The target is a bacterial AMMECR1 domain-containing protein.

Target sequence: MRPLSRLIPFILFFSTGLQVYAGENGLARFREIRANPILKAELISIVEAALLRAFGEAAELPQPKAPELRAPLGVFVTAKKNGEVRGCVGTLHPLQVGLPWEIAANLKRALFLDPRHRPVRREEIAGMEFYLTTAADPKLVDRIESISPARDAILLKAGNKEAVVLPGEAKTLRYLLAFAKVKAGIKKGDHYRVYRLSSETIKVK

Starting nanobody, numbered sequentially along the chain: QVQLQESGGGLVQAGGSLRLSCAASGSISSHLSATWYRQAPGKQREWVATMFVFGTIVYASSVEGRFTLSRDNAKNTVYLQMNSLKPEDTAVYYCNLNRNGRDYWGQGTQVTVSS

A model of the two together, with the target as the first chain:
């Protein structure tokens, strides 16, 4: 198996250690995973194990060898039911030692700790869809009226306070801004900036 | 403790169809994923398709649109419906079931597709 990186030849047996995945952001990683059915299947196995674990069922979290699936990456988990967001939580910057753990942590938060929604019950899972999104490359928004809540991934930032709203997570700009301020802990009088993010999304259930 | 019984292989002309079965015994009825692999003589084993615990299915590009995975939970059986078969599909097909990280393998069933 040949890695896509031309700068660092991977030892195809990643069990020997983690190679630095230099020069690529999460957007390229997600495009690579989406295009490769084997990588996508491994990603889905991580999500399904994380779902079982979130409800206290016995499952080991898979530890794939491919660097696209092991290296740390901030990721958002979106749960949908009947076409509507049922929970959406994630990280722009990775907080875990690897992508499998980041997914497991954010999946649990999306199921149980999204303040917009009551906790997801186990019996709801069969009828739900799940998506993973990574986001990067912030560009400052000059005119906030140009934001499309349906199409744009948005970052609000005030110093070290920040929150991301994914496409379709809010129906109106007014709600998007209000929700993002609460999510980030941005208070009245704080000066904040609004950025548009590039994002890549993979449906995993 | 889980035993797998594979069946449904055989000889078929190109363009034909076969349905492979993988029946599990014992008390494994939920929370399992199922994978089919195939291996032609002198080649490495090739992944064919996986059905995950919550029912998501992924196919290898070489079989997508022609092969269909399905499951009958009451019978603890997974099926691989193979349509529009090609000589290149000739191989021994292996069923793998996974429950909670433990893999169970069948002995394989031969599929031969004649020109």
């Amino acid at each position: 198996m040949r890695p896509l990186s031309r700068l660092i030849p991977f030892i195809l047996f990643f069990s020997t250690g983690l190679q630095v995945y230099a020069g690529e952001n999460g957007l390229a990683r997600f495009r690579e995973i989406r295009a490769n059915p084997i990588l996508k299947a491994e990603l889905i196995s991580i999500v399904e194990a994380a779902l079982l674990r979130a409800f206290g069922e016995a499952a080991e979290l898979p530890q794939p060898k491919a660097p696209e699936l092991r290296a740390p990456l901030g990721v958002f988990v979106t749960a949908k039911k009947n076409g509507e967001v049922r929970g959406c939580v994630g990280t722009l910057h990775p907080l875990q030692v690897g992508l499998p753990w980041e997914i497991a942590a954010n999946l649990k938060r999306a199921l149980f700790l999204d303040p917009r929604h009551r906790p997801v019950r186990r019996e709801e899972i069969a009828g739900m869809e799940f998506y993973l999104t990574t986001a990067a490359d912030p560009k400052l928004v000059d005119r906030i009226e140009s934001i499309s809540p349906a199409r744009d991934a948005i970052l609000l930032k005030a110093g070290n306070k920040e929150a991301v709203v994914l496409p379709g997570e809010a129906k109106t700009l007014r709600y998007l801004l209000a929700f993002a301020k609460v999510k980030a802990g941005i208070k009245k009088g704080d000066h904040y900036r609004v950025y548009r993010l590039s994002s890549e999304t993979i449906k995993v259930k | 403790q889980v035993q797998l019984q594979e069946s449904g292989g055989g000889l078929v002309q190109a363009g034909g169809s076969l349905r492979l079965s993988c029946a599990a015994s014992g008390s494994i009825s939920s929370h399992l994923s199922a994978t089919w692999y195939r291996q032609a003589p002198g080649k490495q084993r090739e992944w064919v398709a996986t059905m995950f615990v919550f029912g998501t299915i992924v196919y290898a590009s070489s079989v997508e649109g022609r092969f269909t995975l399905s499951r009958d939970n009451a019978k603890n059986t997974v099926y691989l419906q193979m349509n529009s078969l090609k000589p290149e599909d000739t191989a021994v097909y292996y069923c793998n079931l996974n429950r909670n990280g433990r893999d169970y393998w069948g002995q394989g069933t031969q599929v031969t597709v004649s020109s």

All structures and binding outcomes here are computed predictions, with no affinity measurements behind them.

## Candidate 1

The binder's CDR2 takes three edits: phenylalanine 52 to leucine, threonine 56 to glycine and valine 58 to lysine. Predicted binding seems weaker than for the current lead, the starting design. There, Phe52 lies against Ala41, Ile44, Ser45 and Glu48 of a target helix, Thr56 meets Ile44, and Val58 grazes Pro37 and Ile44. The variant has no reliable pose, perhaps because it strips nonpolar surface from this patch.

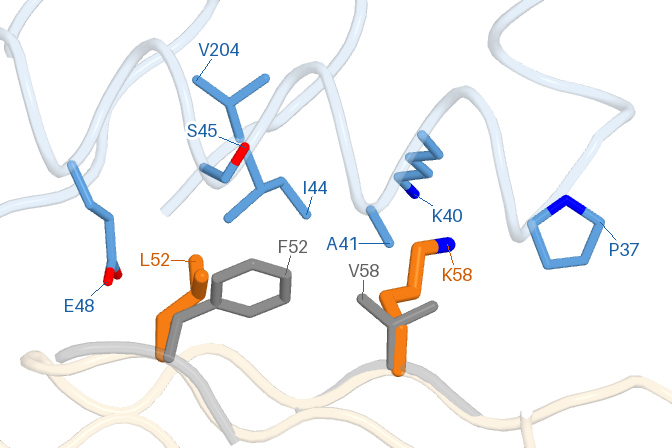
Phenylalanine 52 to leucine and valine 58 to lysine, overlaid on the lead's pose near target Pro37, Ala41 and Ile44, with old side chains gray, new ones orange and target residues blue. Here and below, any dashes link polar atoms that lie close in one sampled model; the discussion ignores those that don't recur across predictions.

## Candidate 2

Following phenylalanine 52 to leucine, threonine 56 to glutamate and, in CDR3, asparagine 100 to valine, predicted binding is reduced. Asn100 only brushes the target's Ala58, so the CDR2 edits are likelier causes: a ring is lost and a charge replaces the contact with target Ile44. No dependable pose emerges to confirm this.

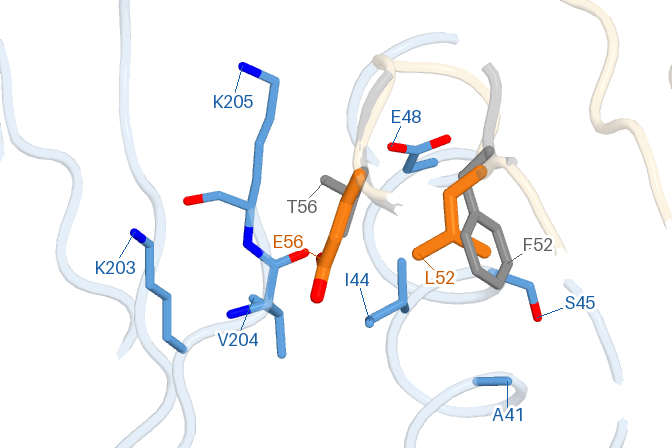
Phenylalanine 52 to leucine and threonine 56 to glutamate, overlaid on the lead's pose near target Ile44 and Glu48.

## Candidate 3

Calculations indicate that phenylalanine 54 to tryptophan, threonine 56 to aspartate and valine 58 to tryptophan together disfavor complex formation. In the lead, Phe54 nestles among the target's Glu48, Leu51, Leu52, Arg122, Ile125 and Lys205, and its backbone hydrogen-bonds to Glu48. Tryptophan may fit that pocket poorly, though the variant's placement is uncertain.

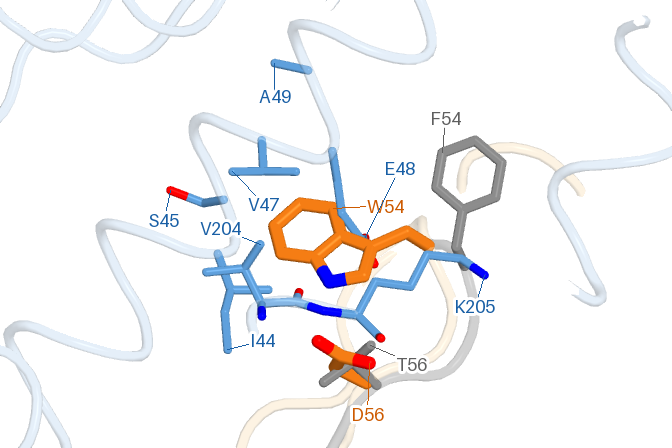
Phenylalanine 54 to tryptophan and threonine 56 to aspartate, overlaid on the lead's pose near target Ile44, Glu48 and Lys205.

## Candidate 4

With phenylalanine 52 to leucine, phenylalanine 54 to arginine and threonine 56 to leucine, the binder's modelled hold is weaker. Both CDR2 phenyl rings are gone, and no clear pose remains. Arginine plausibly suits neither the pocket's nonpolar walls nor the target's positive Arg122 and Lys205.

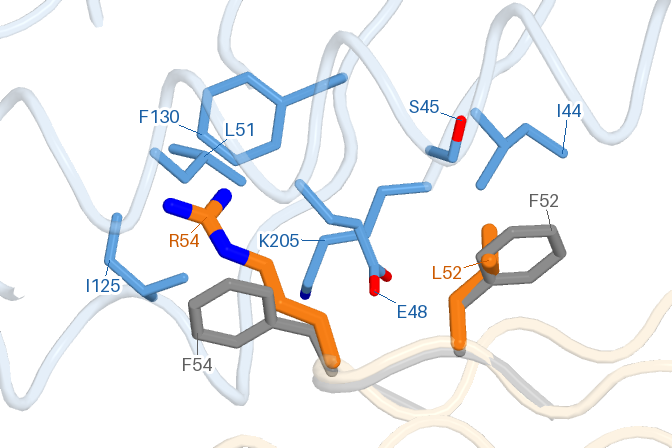
Phenylalanine 54 to arginine and phenylalanine 52 to leucine, overlaid on the lead's pose near target Glu48, Leu51 and Lys205.

## Candidate 5

Upon phenylalanine 54 to leucine, threonine 56 to serine and valine 58 to tyrosine, the complex is predicted to form less readily. Leucine lacks the flat ring that fills the pocket, and serine lacks threonine's methyl beside target Ile44. Either loss could matter, but the new contacts are unresolved.

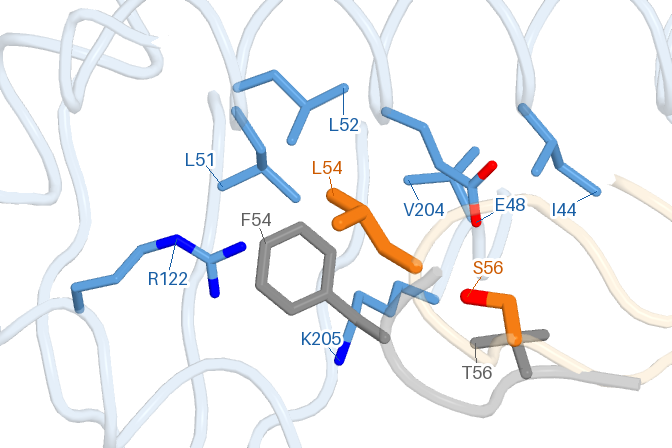
Phenylalanine 54 to leucine and threonine 56 to serine, with target Ile44, Leu51 and Leu52.

## Candidate 6

Histidine 31 to phenylalanine in CDR1, phenylalanine 52 to isoleucine and valine 53 to leucine make the binder's expected binding inferior to the current lead's. In the lead, His31 hydrogen-bonds to the target's Glu57, and the Val53 backbone to Glu48. The variant cannot make the His31 side-chain bond and also loses the ring at 52. Without a trustworthy pose, these effects cannot be separated.

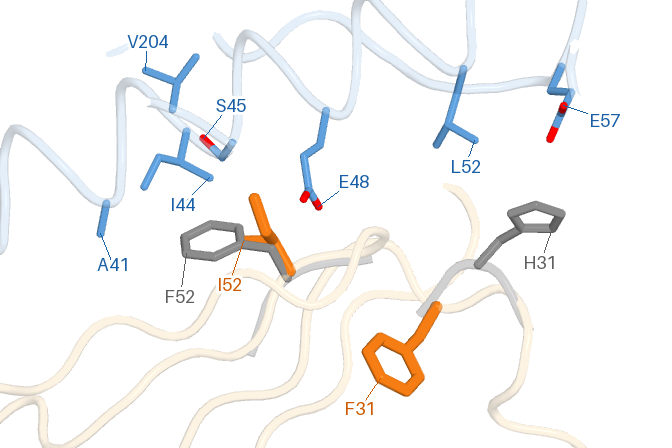
Phenylalanine 52 to isoleucine and histidine 31 to phenylalanine, overlaid on the lead's pose near target Ile44, Glu48 and Glu57.

## Candidate 7

The edits are histidine 31 to phenylalanine and alanine 34 to methionine in CDR1, and asparagine 98 to leucine in CDR3. Predicted binding seems far stronger than for the current lead, and all three carry forward.

None of the new side chains touches the target consistently, and the bond to target Glu57 disappears. Elsewhere, the binder's Leu32 now rests on Glu48 and Ala49. Its Val53 trades the backbone bond to Glu48 for packing against Leu52, and its Phe52 leaves Ala41. The edits may act indirectly by reseating the loops on the helix, though no single one can be credited.

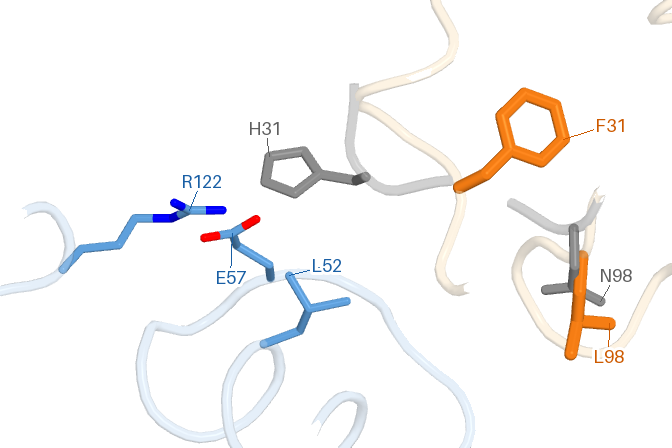
Histidine 31 to phenylalanine and asparagine 98 to leucine, with target Leu52, Glu57 and Arg122.

## Candidate 8

Following leucine 32 to tyrosine, valine 53 to histidine and asparagine 100 to glycine, predicted binding is greatly reduced, and the pose becomes unreliable. Leu32 and Val53 supply the lead's newly gained packing, which larger, more polar rings may disrupt. Glycine also removes a side chain that skims the target's loop from Ala58 to Glu60.

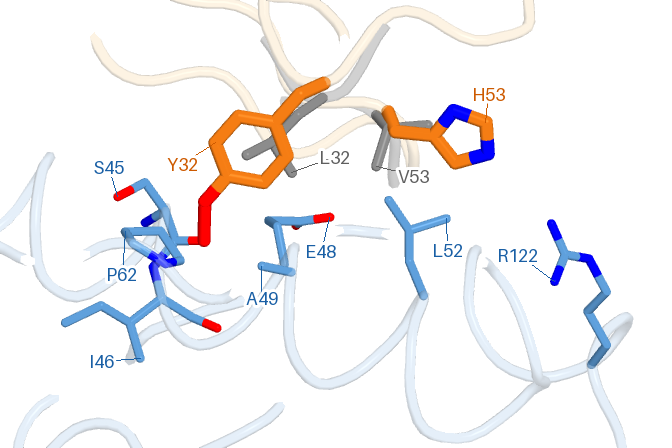
Leucine 32 to tyrosine and valine 53 to histidine, with target Glu48, Ala49 and Leu52.

## Candidate 9

Calculations indicate that valine 53 to leucine with threonine 56 to valine strongly disfavors complex formation. In the current lead, Thr56 both touches target Ile44 and hydrogen-bonds to Glu48. Valine keeps its shape but lacks the hydroxyl, while a longer residue at 53 may crowd target Leu52. No convincing pose distinguishes these explanations.

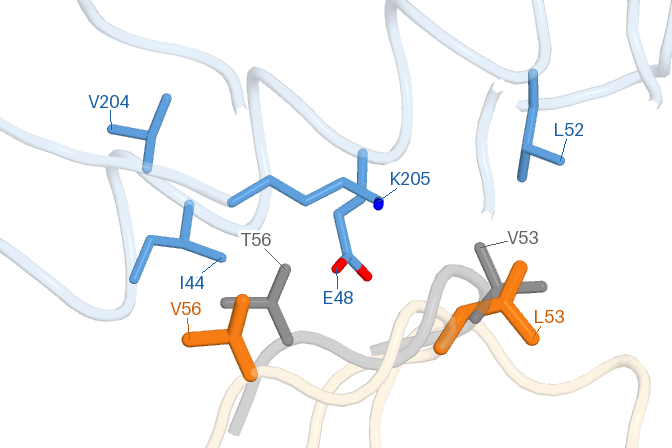
Threonine 56 to valine and valine 53 to leucine, with target Ile44, Glu48 and Leu52.

## Candidate 10

With leucine 32 to glutamate, phenylalanine 54 to asparagine and glycine 101 to leucine, the modelled hold is much weaker and the binder's position unclear. Glu32 would bring a like charge toward the target's Glu48, and Asn54 would probably underfill the pocket. Gly101, in CDR3, has only marginal contact with target Glu60 to lose.

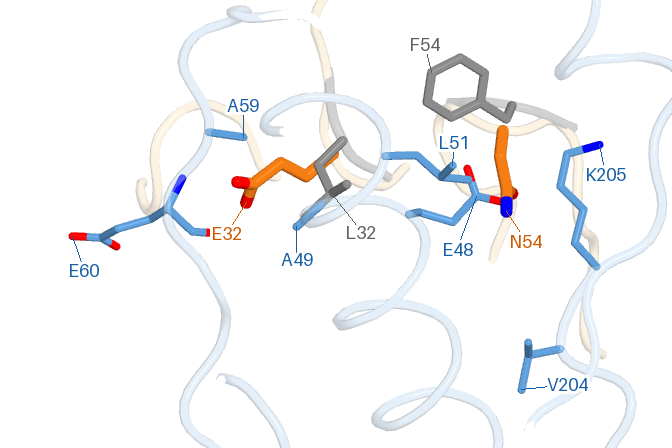
Phenylalanine 54 to asparagine and leucine 32 to glutamate, overlaid on the lead's pose near target Glu48, Ala49 and Leu51.

## Candidate 11

Upon phenylalanine 52 to tyrosine, threonine 56 to glutamine and valine 58 to tyrosine, the complex is predicted to form far less readily. The lead's Phe52 covers target Ile44, Ser45 and Glu48, while its Val58 now sits on Ala41. Every replacement is larger, so crowding along the helix may be why no firm pose is found.

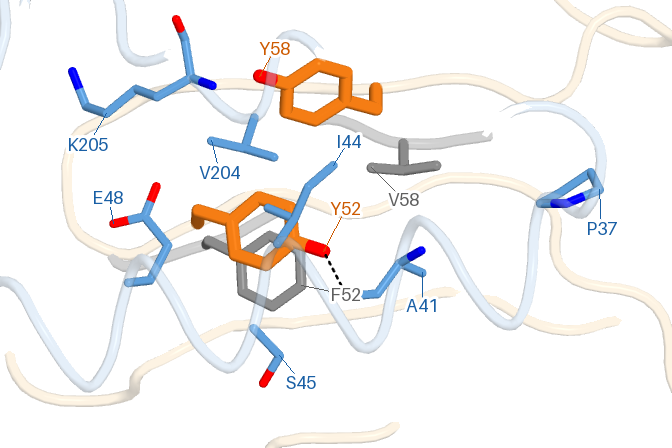
Phenylalanine 52 to tyrosine and valine 58 to tyrosine, with target Ala41, Ile44 and Ser45.

## Candidate 12

Valine 53 to glutamate and phenylalanine 54 to valine leave the binder far inferior to the current lead in expected binding. Both original residues touch the target's Leu52. A carboxylate beside that leucine and a smaller pocket residue would probably erode the nonpolar contact, although the variant cannot be placed with confidence.

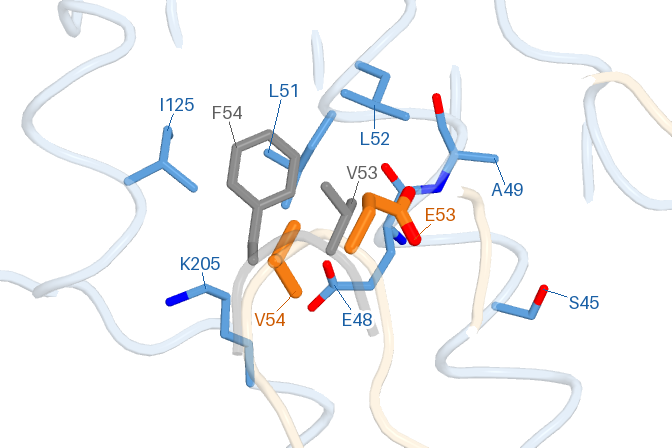
Phenylalanine 54 to valine and valine 53 to glutamate, overlaid on the lead's pose near target Glu48, Leu52 and Ile125.

## Candidate 13

Predicted binding with leucine 32 to isoleucine and glycine 55 to histidine seems far weaker than for the current lead, with no settled pose. Isoleucine's earlier branch may spoil the fit against target Glu48 and Ala49. Gly55 just reaches Glu48, and a side chain there could clash or strain the CDR2 turn.

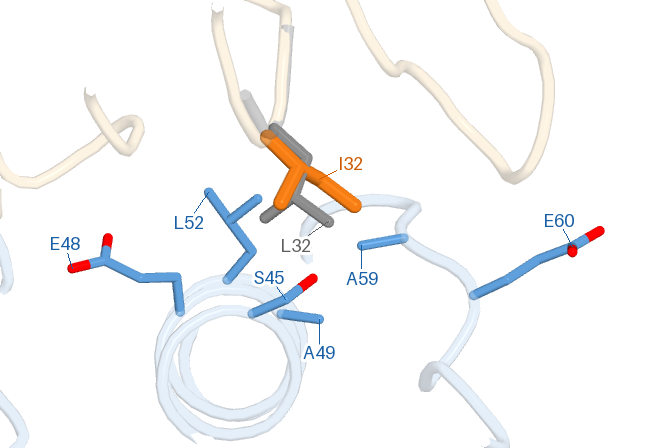
Leucine 32 to isoleucine, with target Glu48, Ala49 and Leu52.

## Candidate 14

Following phenylalanine 54 to leucine and tyrosine 59 to glycine, predicted binding is sharply reduced and the pose is in doubt. Tyr59 scarcely contacts the target's Pro37, so the loss of the pocket ring is the more obvious suspect. Glycine could also loosen the binder's own structure.

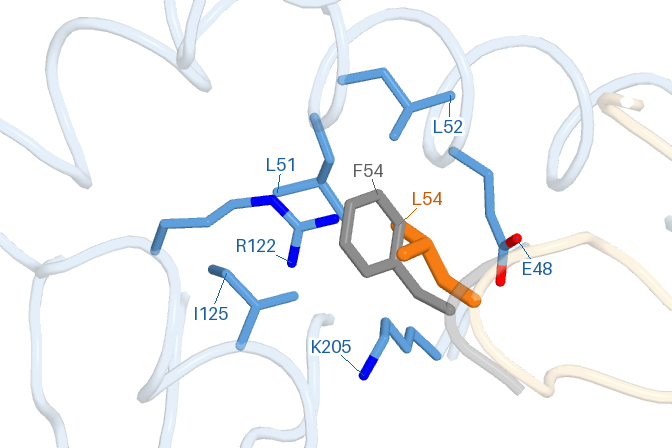
Phenylalanine 54 to leucine, with target Leu51, Leu52, Arg122 and Ile125.

## Candidate 15

Calculations indicate that phenylalanine 52 to tryptophan with valine 53 to arginine heavily disfavors complex formation. The lead's residues lie against the target helix from Ile44 to Leu52. A broader ring and a long, charged side chain may not match that surface, but no credible pose shows how they would sit.

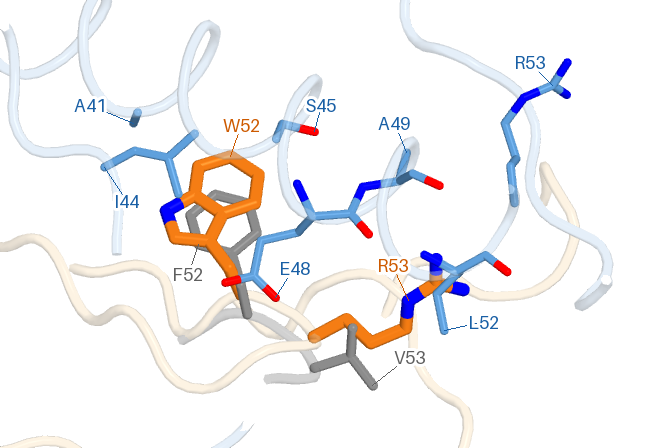
Phenylalanine 52 to tryptophan and valine 53 to arginine, overlaid on the lead's pose near target Ser45, Glu48 and Leu52.

## Candidate 16

With serine 30 to arginine in CDR1 and leucine 98 to asparagine, which restores the starting residue, the modelled hold is stronger. Both edits are kept. Neither position contacts the target steadily before or after, so the contacts do not explain the gain. Leu98 is evidently dispensable, at least alongside Arg30.

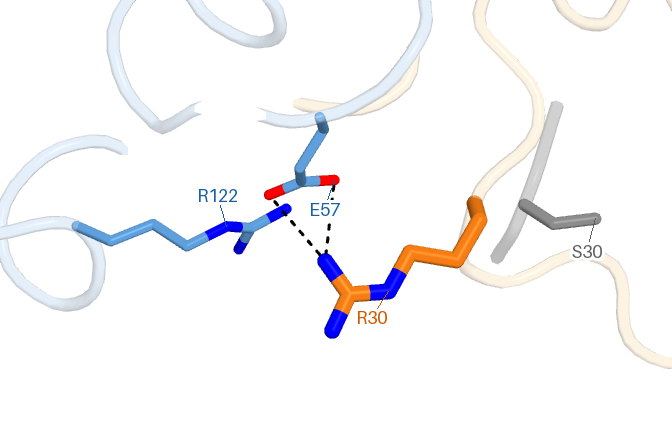
Serine 30 to arginine, with target Glu57 and Arg122.

## What the predictions favor

Candidate 16 is the best overall, with a confidently modelled interface and far stronger predicted binding than the start. It retains serine 30 to arginine, histidine 31 to phenylalanine and alanine 34 to methionine.

Final sequence: QVQLQESGGGLVQAGGSLRLSCAASGSISRFLSMTWYRQAPGKQREWVATMFVFGTIVYASSVEGRFTLSRDNAKNTVYLQMNSLKPEDTAVYYCNLNRNGRDYWGQGTQVTVSS

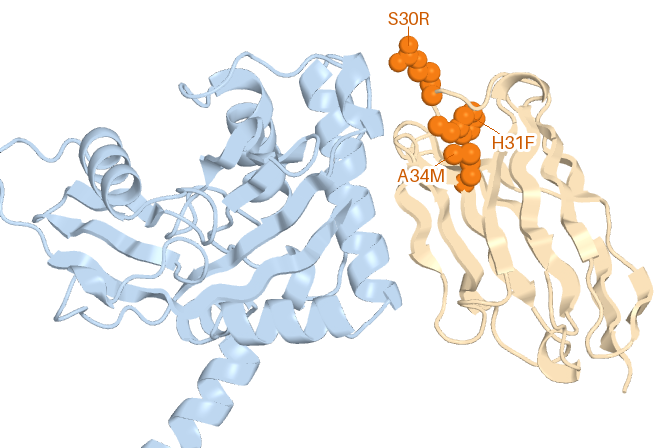
The final complex, with the target pale blue, the binder pale orange and side chains that differ from the start as orange spheres.

The predictions favor a closely fitted, largely nonpolar face along the target helix from Pro37 to Leu52. The binder needs phenyl rings at 52, over Ile44, Ser45 and Glu48, and at 54, in the pocket beside Leu51, Leu52 and Ile125. Aliphatic residues complete the face: Leu32 against Glu48, Ala49 and Leu52, Val53 against Leu52, and Val58 against Ala41. Framework Trp47, never edited, covers Pro37, Ile38 and Ala41.

Polar anchors come from the binder's Phe54 backbone and small, hydroxyl-bearing Thr56, both bonded to target Glu48. Its Asn100 rests on target Ala58 and hydrogen-bonds to the backbone of Ala59 and Glu60.

The predictions argue against adding charge or bulk to this face, shrinking its rings or removing the hydroxyl at 56, although these edits are only ever tested in combination. They favor leaving CDR2 intact and varying nearby positions that make no steady contact, such as 30, 31 and 34.